# Fitting a nanobody to the regulator YbaQ

How can a binder cover a greasy patch while also satisfying the charges and exposed backbone around it? That is the problem posed by this site on YbaQ, a putative HTH-type transcriptional regulator from Acetobacteraceae. Its helices present leucine, valine, methionine and tryptophan beside aspartate and arginine, and a loop near the N-terminus runs alongside.

Target sequence: MPRDRHRCPTHPGELLRLDVIPAGFKETSEIAQAPGISCPHLHEILATRKPITPELAERLGQLLGNGPDLWIRMQAAHDDWQAAHPGIP

Starting nanobody: QVQLAETGGGLVQPGGARTLSCAASESIDSMVILGWYRQAPGKPRELVAEILFTGITNYGDSLKGRFTISRDNAANTVNLQMNNLAPEDTALYYCNARVYEGGHLNRYWGQGTQVTVSS

Backbone model:
């Protein structure tokens, strides 16, 4: 399926916020403790305002059991789109 | 394009059991969420069970304990074991997958398999 050029790729924080956390965690703070980041930093990621860095992707992948690759790939696609579409949120 | 094919539906007696299976046209290892939904006549489609790429499972209200979702990577299927079935479980059961492709989480549905619990 061709990429929709007019729609920003899914930020990995959105997957965390909408699907992962509701399925397996009672509080967002539980997920922040495992990667070693502050709750405010986690909230920025969930709000798609901060990236999942490669270091965080490794820690999330270890916590969640899926490895880092999905997180890195989603963030990269989002960042590439943003770089090609400056000024679009 | 992911295709999903459900099997295992049919007529079952109250208190009975049934296993639904969903075969995927692509590897389920690459799918972010696999699940089962159901729709009874005149009602909205509702979540029955889902299993995430992390192994975490989630169930519709009051279904945990009676229904169990699992994946079989060797057979490339996601399965729903249903126990102690009652007439209120009568519905069209749909397989669903959310797949990360082309930069987006895309959602795919099967055509559904009917489960009918006779009184």
């Amino acid at each position: 399926m061709p990429r929709d050029r007019h729609r920003c790729p899914t930020h990995p924080g959105e997957l965390l916020r909408l699907d992962v956390i509701p399925a397996g965690f009672k509080e967002t703070s539980e997920i922040a403790q495992a990667p070693g980041i502050s709750c405010p930093h986690l909230h920025e990621i969930l709000a798609t305002r901060k990236p999942i860095t490669p270091e965080l992707a490794e820690r999330l992948g270890q916590l969640l059991g899926n490895g880092p690759d999905l997180w890195i790939r989603m963030q990269a696609a989002h960042d590439d789109w943003q770089a090609a579409h400056p000024g679009i949120p | 394009q992911v295709q999903l094919a459900e099997t295992g539906g049919g007529l079952v007696q109250p208190g009975g059991a049934r296993t639904l299976s969903c075969a995927a046209s692509e590897s389920i290892d690459s799918m972010v969420i696999l699940g089962w939904y159901r729709q009874a006549p005149g009602k909205p489609r509702e979540l029955v069970a889902e299993i995430l790429f992390t192994g975490i499972t989630n169930y519709g209200d009051s279904l945990k304990g009676r229904f169990t979702i699992s994946r079989d990577n060797a057979a490339n299927t996601v399965n729903l074991q249903m126990n102690n079935l009652a007439p209120e479980d009568t519905a069209l059961y749909y397989c669903n997958a959310r797949v990360y492709e082309g930069g987006h989480l895309n959602r795919y549905w099967g055509q559904g398999t009917q489960v009918t619990v006779s009184s």

All structures and outcomes here are predicted, and none comes from measurement. Residues are numbered sequentially along each chain, not by an antibody scheme. Each round makes one or two swaps in the current lead, the best nanobody so far, and is judged against it.

## CDR2 and CDR3 against the helices and N-terminal loop

Problem 1. What does Gly103→Thr in CDR3 do?

Solution. It ranks about the same and is not kept. Both residues make a backbone-to-backbone hydrogen bond with target Thr10, and threonine adds contact with target Pro9 and Ala77. Binder His104 shifts its hydrogen bonding to the backbone of target Arg7 and Cys8, but these changes bring no net gain.

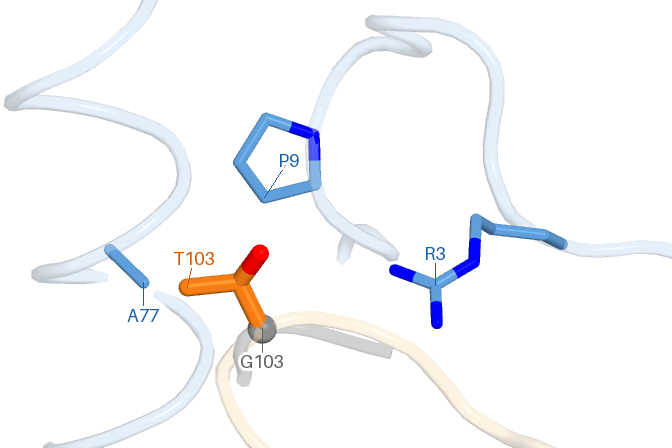
Gly103→Thr, with the old residue gray, the new one orange, and target Arg3, Pro9 and Ala77 blue. Here and below, any dashes link polar atoms that lie close in one sampled model; only those that persist from model to model count as bonds in the text.

Problem 2. How does Asn58→Phe in CDR2 fare?

Solution. The swap is computed to be unfavorable and is dropped. Asparagine only grazes target Ala23. The phenylalanine variant cannot be placed reliably, so contacts do not explain the loss.

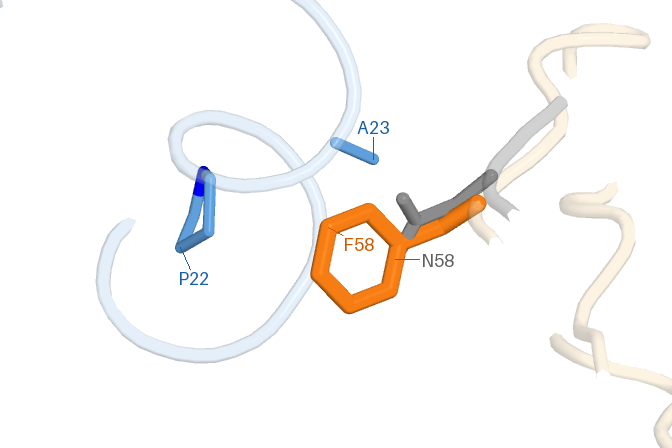
Asn58→Phe beside target Pro22 and Ala23.

Problem 3. What follows from Tyr100→Ile in CDR3?

Solution. The design ranks worse, so tyrosine stays. Its ring lies against target Leu70, Arg73 and Met74. A shorter, branched side chain may fail to span that surface, though the variant's position is uncertain.

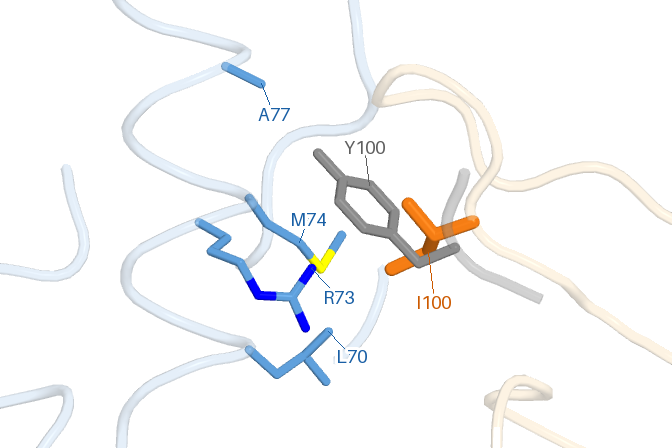
Tyr100→Ile with target Leu70, Arg73, Met74 and Ala77.

Problem 4. How does Phe53→Gln in CDR2 compare?

Solution. It ranks about level, and the current lead stands. Phenylalanine nestles among target Leu15, Val20, Asn66, Leu70 and Trp71, whereas glutamine finds no lasting partner. Its neighbors may compensate: binder Leu52 moves from target Val20 and Ala23 to Phe25 and Leu64, and binder Thr54 hydrogen-bonds to the backbone of target Leu64.

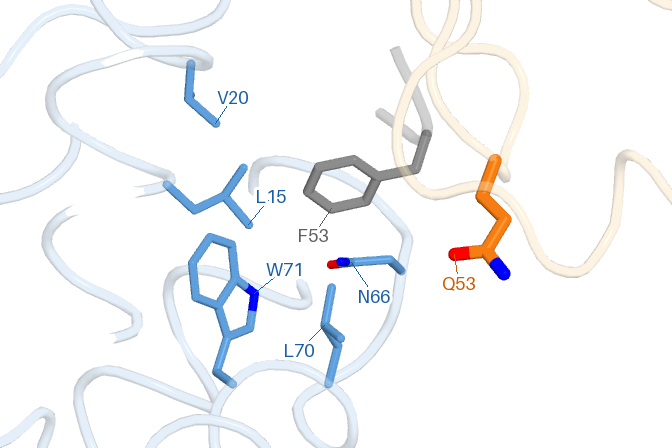
Phe53→Gln with target Leu15, Val20, Asn66, Leu70 and Trp71.

Problem 5. What happens with Tyr100→Phe and Gly103→Phe together in CDR3?

Solution. The pair ranks worse and is set aside. It removes a hydroxyl from the ring facing target Leu70, Arg73 and Met74, and adds bulk where the binder's backbone meets target Thr10. The new geometry is unreliable, and neither swap can be singled out.

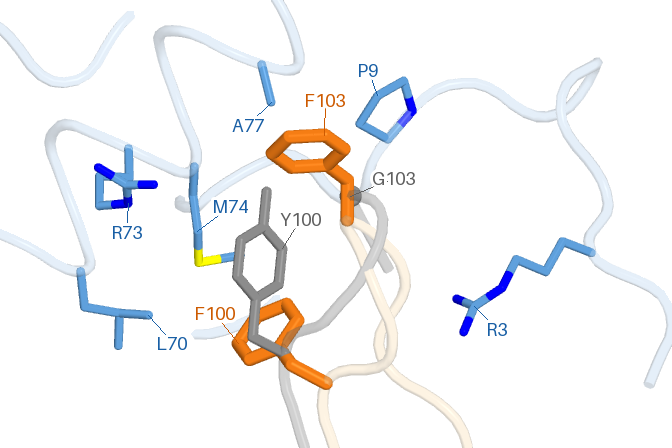
Tyr100→Phe and Gly103→Phe near target Pro9, Leu70, Arg73, Met74 and Ala77.

Problem 6. What about Thr54→Ile in CDR2 with His104→Gln in CDR3?

Solution. This combination is computed to be unfavorable and is not kept. In the current lead, threonine touches target Leu64, while histidine rests against target Arg7 and hydrogen-bonds to it. Without a dependable model of the variant, the cause remains open.

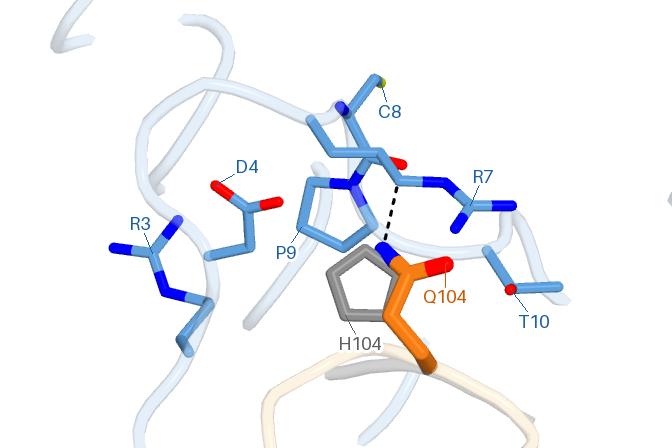
His104→Gln beside target Arg7, Cys8, Pro9 and Thr10.

Problem 7. Where does Leu52→Phe in CDR2 rank?

Solution. It ranks worse, and leucine remains. Leucine fits against target Asp19, Val20 and Ala23. A rigid ring may be too bulky for this helix face, although its placement is unresolved.

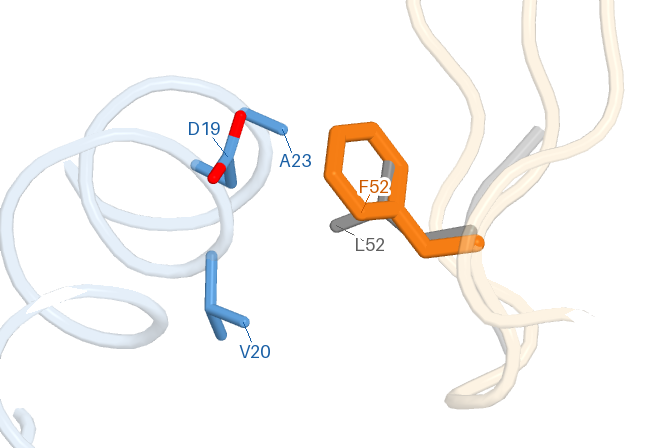
Leu52→Phe with target Asp19, Val20 and Ala23.

Problem 8. What do Gly103→Trp and His104→Lys do in CDR3?

Solution. Together they rank worse and are discarded. The original residues hydrogen-bond to target Thr10 and Arg7, respectively, while the variant's contacts are uncertain. Tryptophan's bulk or lysine's positive charge near that arginine could be responsible.

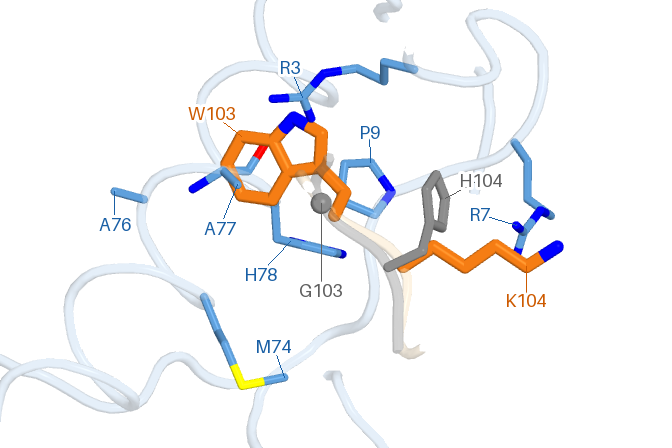
Gly103→Trp and His104→Lys laid onto the earlier design's pose, near target Arg3, Arg7, Pro9, Met74 and Ala77.

Problem 9. What is the effect of Gly55→Ser in CDR2?

Solution. The design ranks far better and becomes the current lead. Neither residue holds a steady contact with the target, but the surrounding contacts rearrange. Binder Phe53 and Ile56 gain target Leu64, and binder Asn58 settles against target Ala23. In exchange, Phe53 leaves target Leu70, Ile56 leaves target Ala23, and binder Thr54 leaves target Leu64. Serine is less flexible than glycine, so it may act by favoring a loop shape that suits the site.

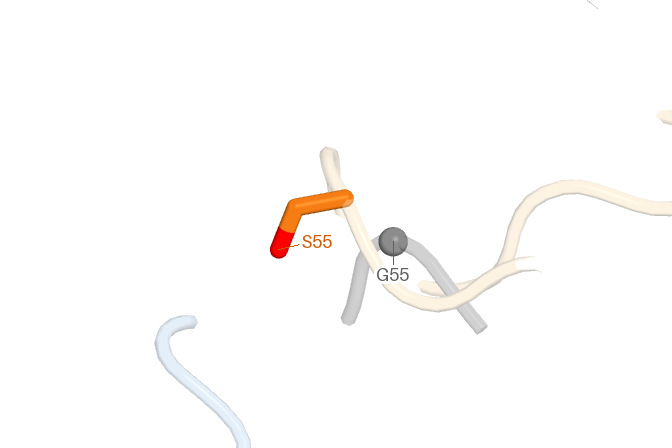
Gly55→Ser, with no target residue near enough to be drawn.

Problem 10. How do Leu52→Ala in CDR2 and Gly103→Ala in CDR3 fare?

Solution. They are computed to be strongly unfavorable, and neither is kept. Shortening binder residue 52 removes its contacts with target Asp19, Val20 and Ala23. Binder Ala103 preserves the backbone bond to target Thr10 and adds contact with target Arg3 and Pro9. The missing leucine is a plausible cause, but this round does not isolate it.

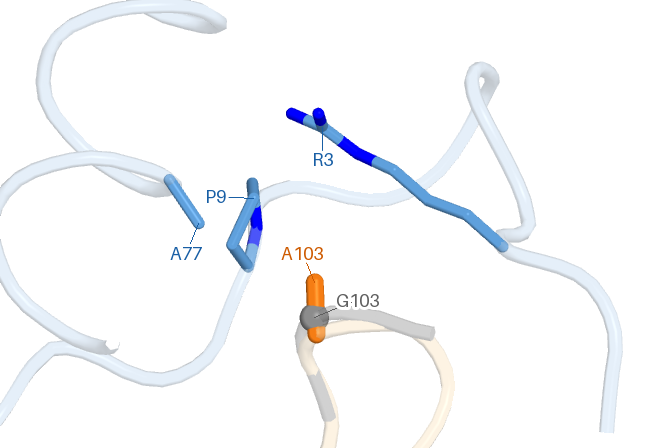
Gly103→Ala beside target Arg3, Pro9 and Ala77.

## Target Asp19 and its surroundings

Problem 11. What comes of Ile33→Leu in CDR1 with His104→Phe in CDR3?

Solution. The pair ranks better, and both swaps enter the current lead. Isoleucine rests against target Asp19, whereas leucine only brushes it and target Ala23. Histidine contacts target Arg7, and phenylalanine extends that coverage along the loop to Cys8 and Pro9. Elsewhere, binder Arg107 gains a salt bridge to target Asp19, while binder Val32 loosens from target Leu15 and Leu70, and binder Phe53 from Leu15. Broader packing on the loop may help, but the credit belongs to the pair.

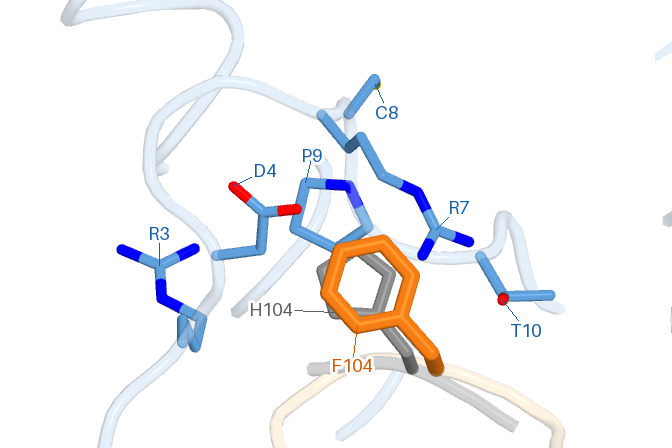
His104→Phe alongside target Arg7, Cys8, Pro9 and Thr10.

Problem 12. How does Leu33→Pro in CDR1 with Phe53→Trp in CDR2 compare?

Solution. The variant ranks worse and is dropped. Proline sits more closely against target Asp19, and tryptophan keeps phenylalanine's partners, target Val20, Leu64, Asn66 and Trp71. The contacts do not explain the decline, though proline's backbone restriction or tryptophan's size might.

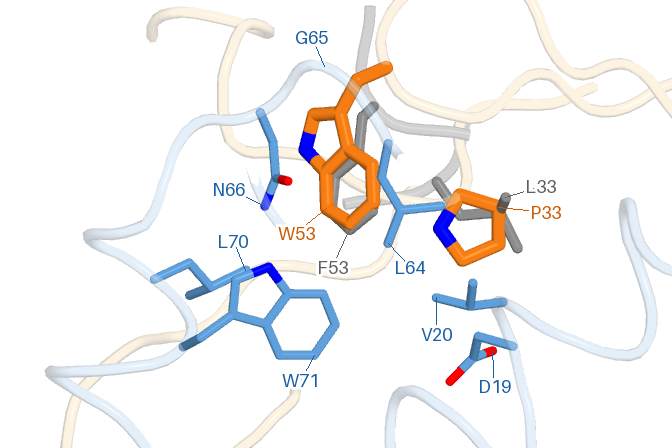
Leu33→Pro and Phe53→Trp with target Asp19, Val20, Leu64, Asn66 and Trp71.

Problem 13. What does Arg107→Lys in CDR3 do?

Solution. The ranking is essentially unchanged, and arginine stays. Its salt bridge to target Asp19 disappears, and lysine makes no stable contact in its place. This bridge therefore seems dispensable, perhaps because binder Arg98 can pair with the same aspartate.

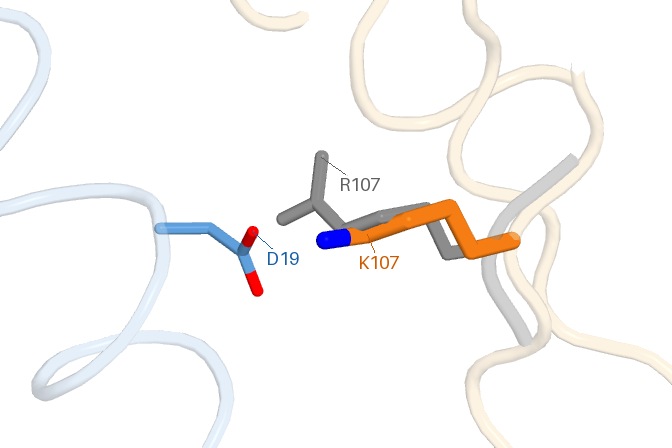
Arg107→Lys near target Asp19.

## The hydrophobic patch and its rim

Problem 14. How does Val32→Ile in CDR1 fare?

Solution. The swap is computed to be favorable and joins the current lead. Valine only skims target Leu15 and Leu70, while isoleucine sits firmly against both. Its extra carbon probably fills a small gap between nonpolar surfaces. Binder Phe53 also regains target Leu70, although binder Leu105 loses target Met74.

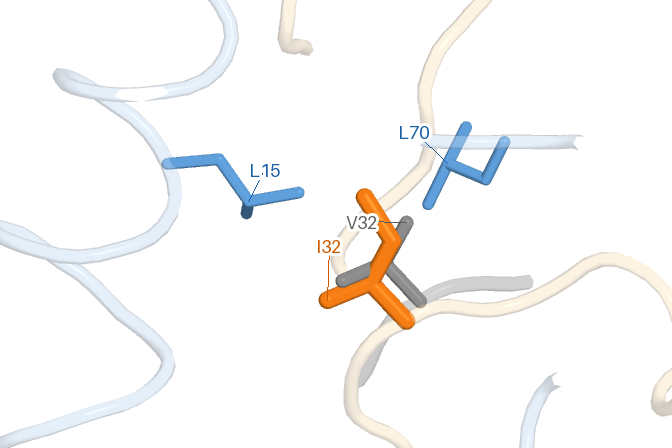
Val32→Ile with target Leu15 and Leu70.

Problem 15. What follows from Phe104→Leu in CDR3?

Solution. It ranks about the same, so phenylalanine is retained. Leucine keeps contact with target Arg7 but gives up Cys8 and Pro9, while binder Glu101 picks up target Met1. The ring's wider reach appears not to be essential, a further reason against crediting it alone in round 11.

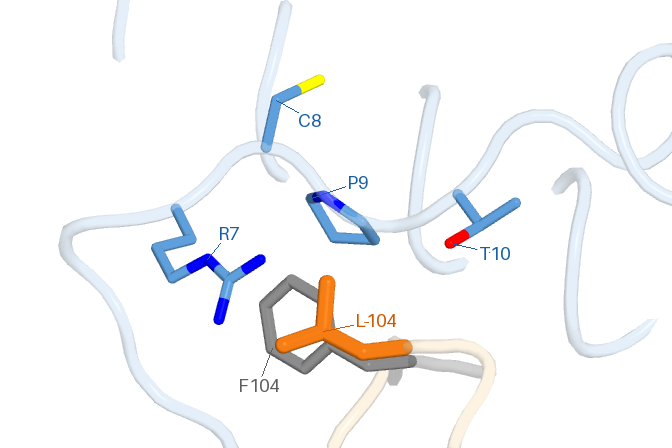
Phe104→Leu beside target Arg7, Cys8, Pro9 and Thr10.

Problem 16. Where does Phe53→Asn in CDR2 rank?

Solution. It ranks far worse and is rejected. The ring contacts target Val20, Leu64, Asn66, Leu70 and Trp71, whereas asparagine scarcely reaches Asn66. Binder Ile56 also loses target Leu64. Lost hydrophobic packing is unlikely to be the whole explanation, since glutamine is tolerated in round 4. That earlier design still has Gly55, and its loop may be freer to compensate, or glutamine's extra length may matter.

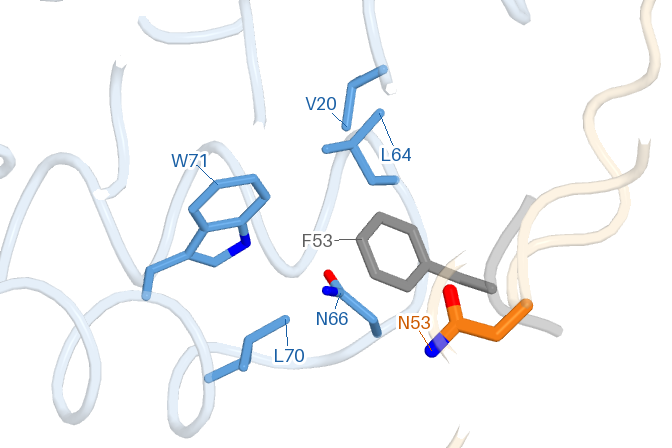
Phe53→Asn with target Val20, Leu64, Asn66, Leu70 and Trp71.

Problem 17. What happens with Tyr100→Lys and Gly103→Tyr in CDR3?

Solution. The pair is computed to be strongly unfavorable, leaving the current lead in place. Lysine keeps the contacts with target Leu70 and Met74 but brings a positive charge close to target Arg73. Binder Tyr103 retains the backbone bond to target Thr10 and adds target Pro9 and Ala77, much as threonine does in round 1. Charge repulsion is a reasonable suspect, though bulk at position 103 may contribute.

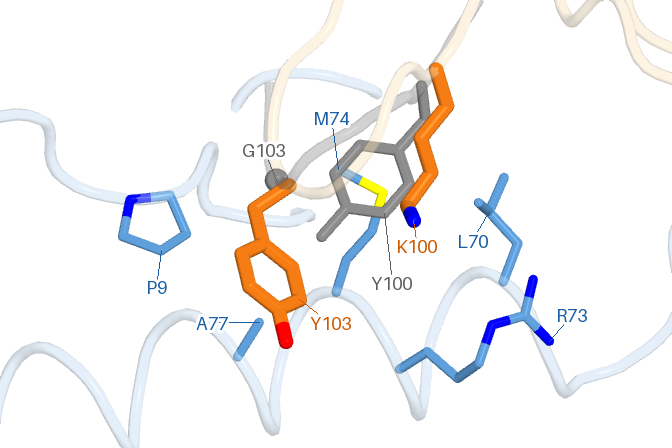
Tyr100→Lys and Gly103→Tyr with target Pro9, Leu70, Arg73, Met74 and Ala77.

## The whole interface

The best design carries Val32→Ile, Ile33→Leu, Gly55→Ser and His104→Phe. It ranks far better than the start, and its interface is predicted with confidence.

Final nanobody: QVQLAETGGGLVQPGGARTLSCAASESIDSMILLGWYRQAPGKPRELVAEILFTSITNYGDSLKGRFTISRDNAANTVNLQMNNLAPEDTALYYCNARVYEGGFLNRYWGQGTQVTVSS

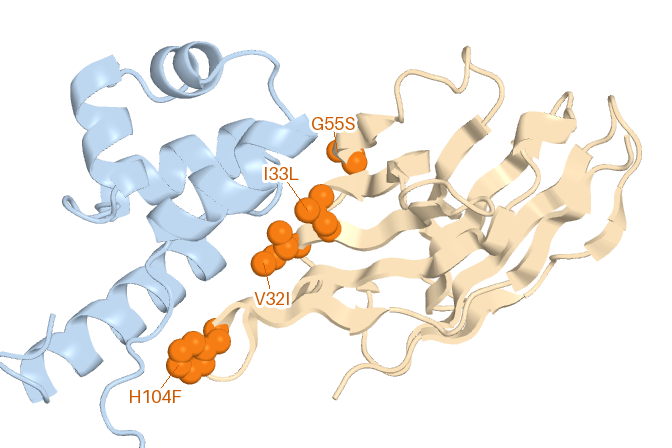
The final complex, with the target pale blue, the binder pale orange, and side chains that differ from the start as orange spheres.

The predictions favor well-fitted nonpolar side chains across the target's helices. Binder Ile32 covers target Leu15 and Leu70, binder Leu52 meets target Val20 and Ala23, and binder Phe53 sits among target Val20, Leu64, Leu70 and Trp71. Binder Tyr100 lies over target Leu70 and Met74 and is preferred to isoleucine. The largest gain comes from serine at binder position 55, which seems to work by shaping CDR2.

Around this patch, binder Arg98 and Arg107 pair with target Asp19, though the Arg107 bridge can be lost at little predicted cost. Binder Gly103 bonds to target Thr10 through its backbone and needs no side chain, while phenylalanine or leucine serves at position 104 against target Arg7.

The predictions disfavor phenylalanine at binder positions 52 and 58 and, in the final design, asparagine at 53. Paired swaps also suggest, less firmly, avoiding alanine at 52, aromatic bulk at 103, proline at 33 combined with tryptophan at 53, and lysine near target Arg7 or Arg73.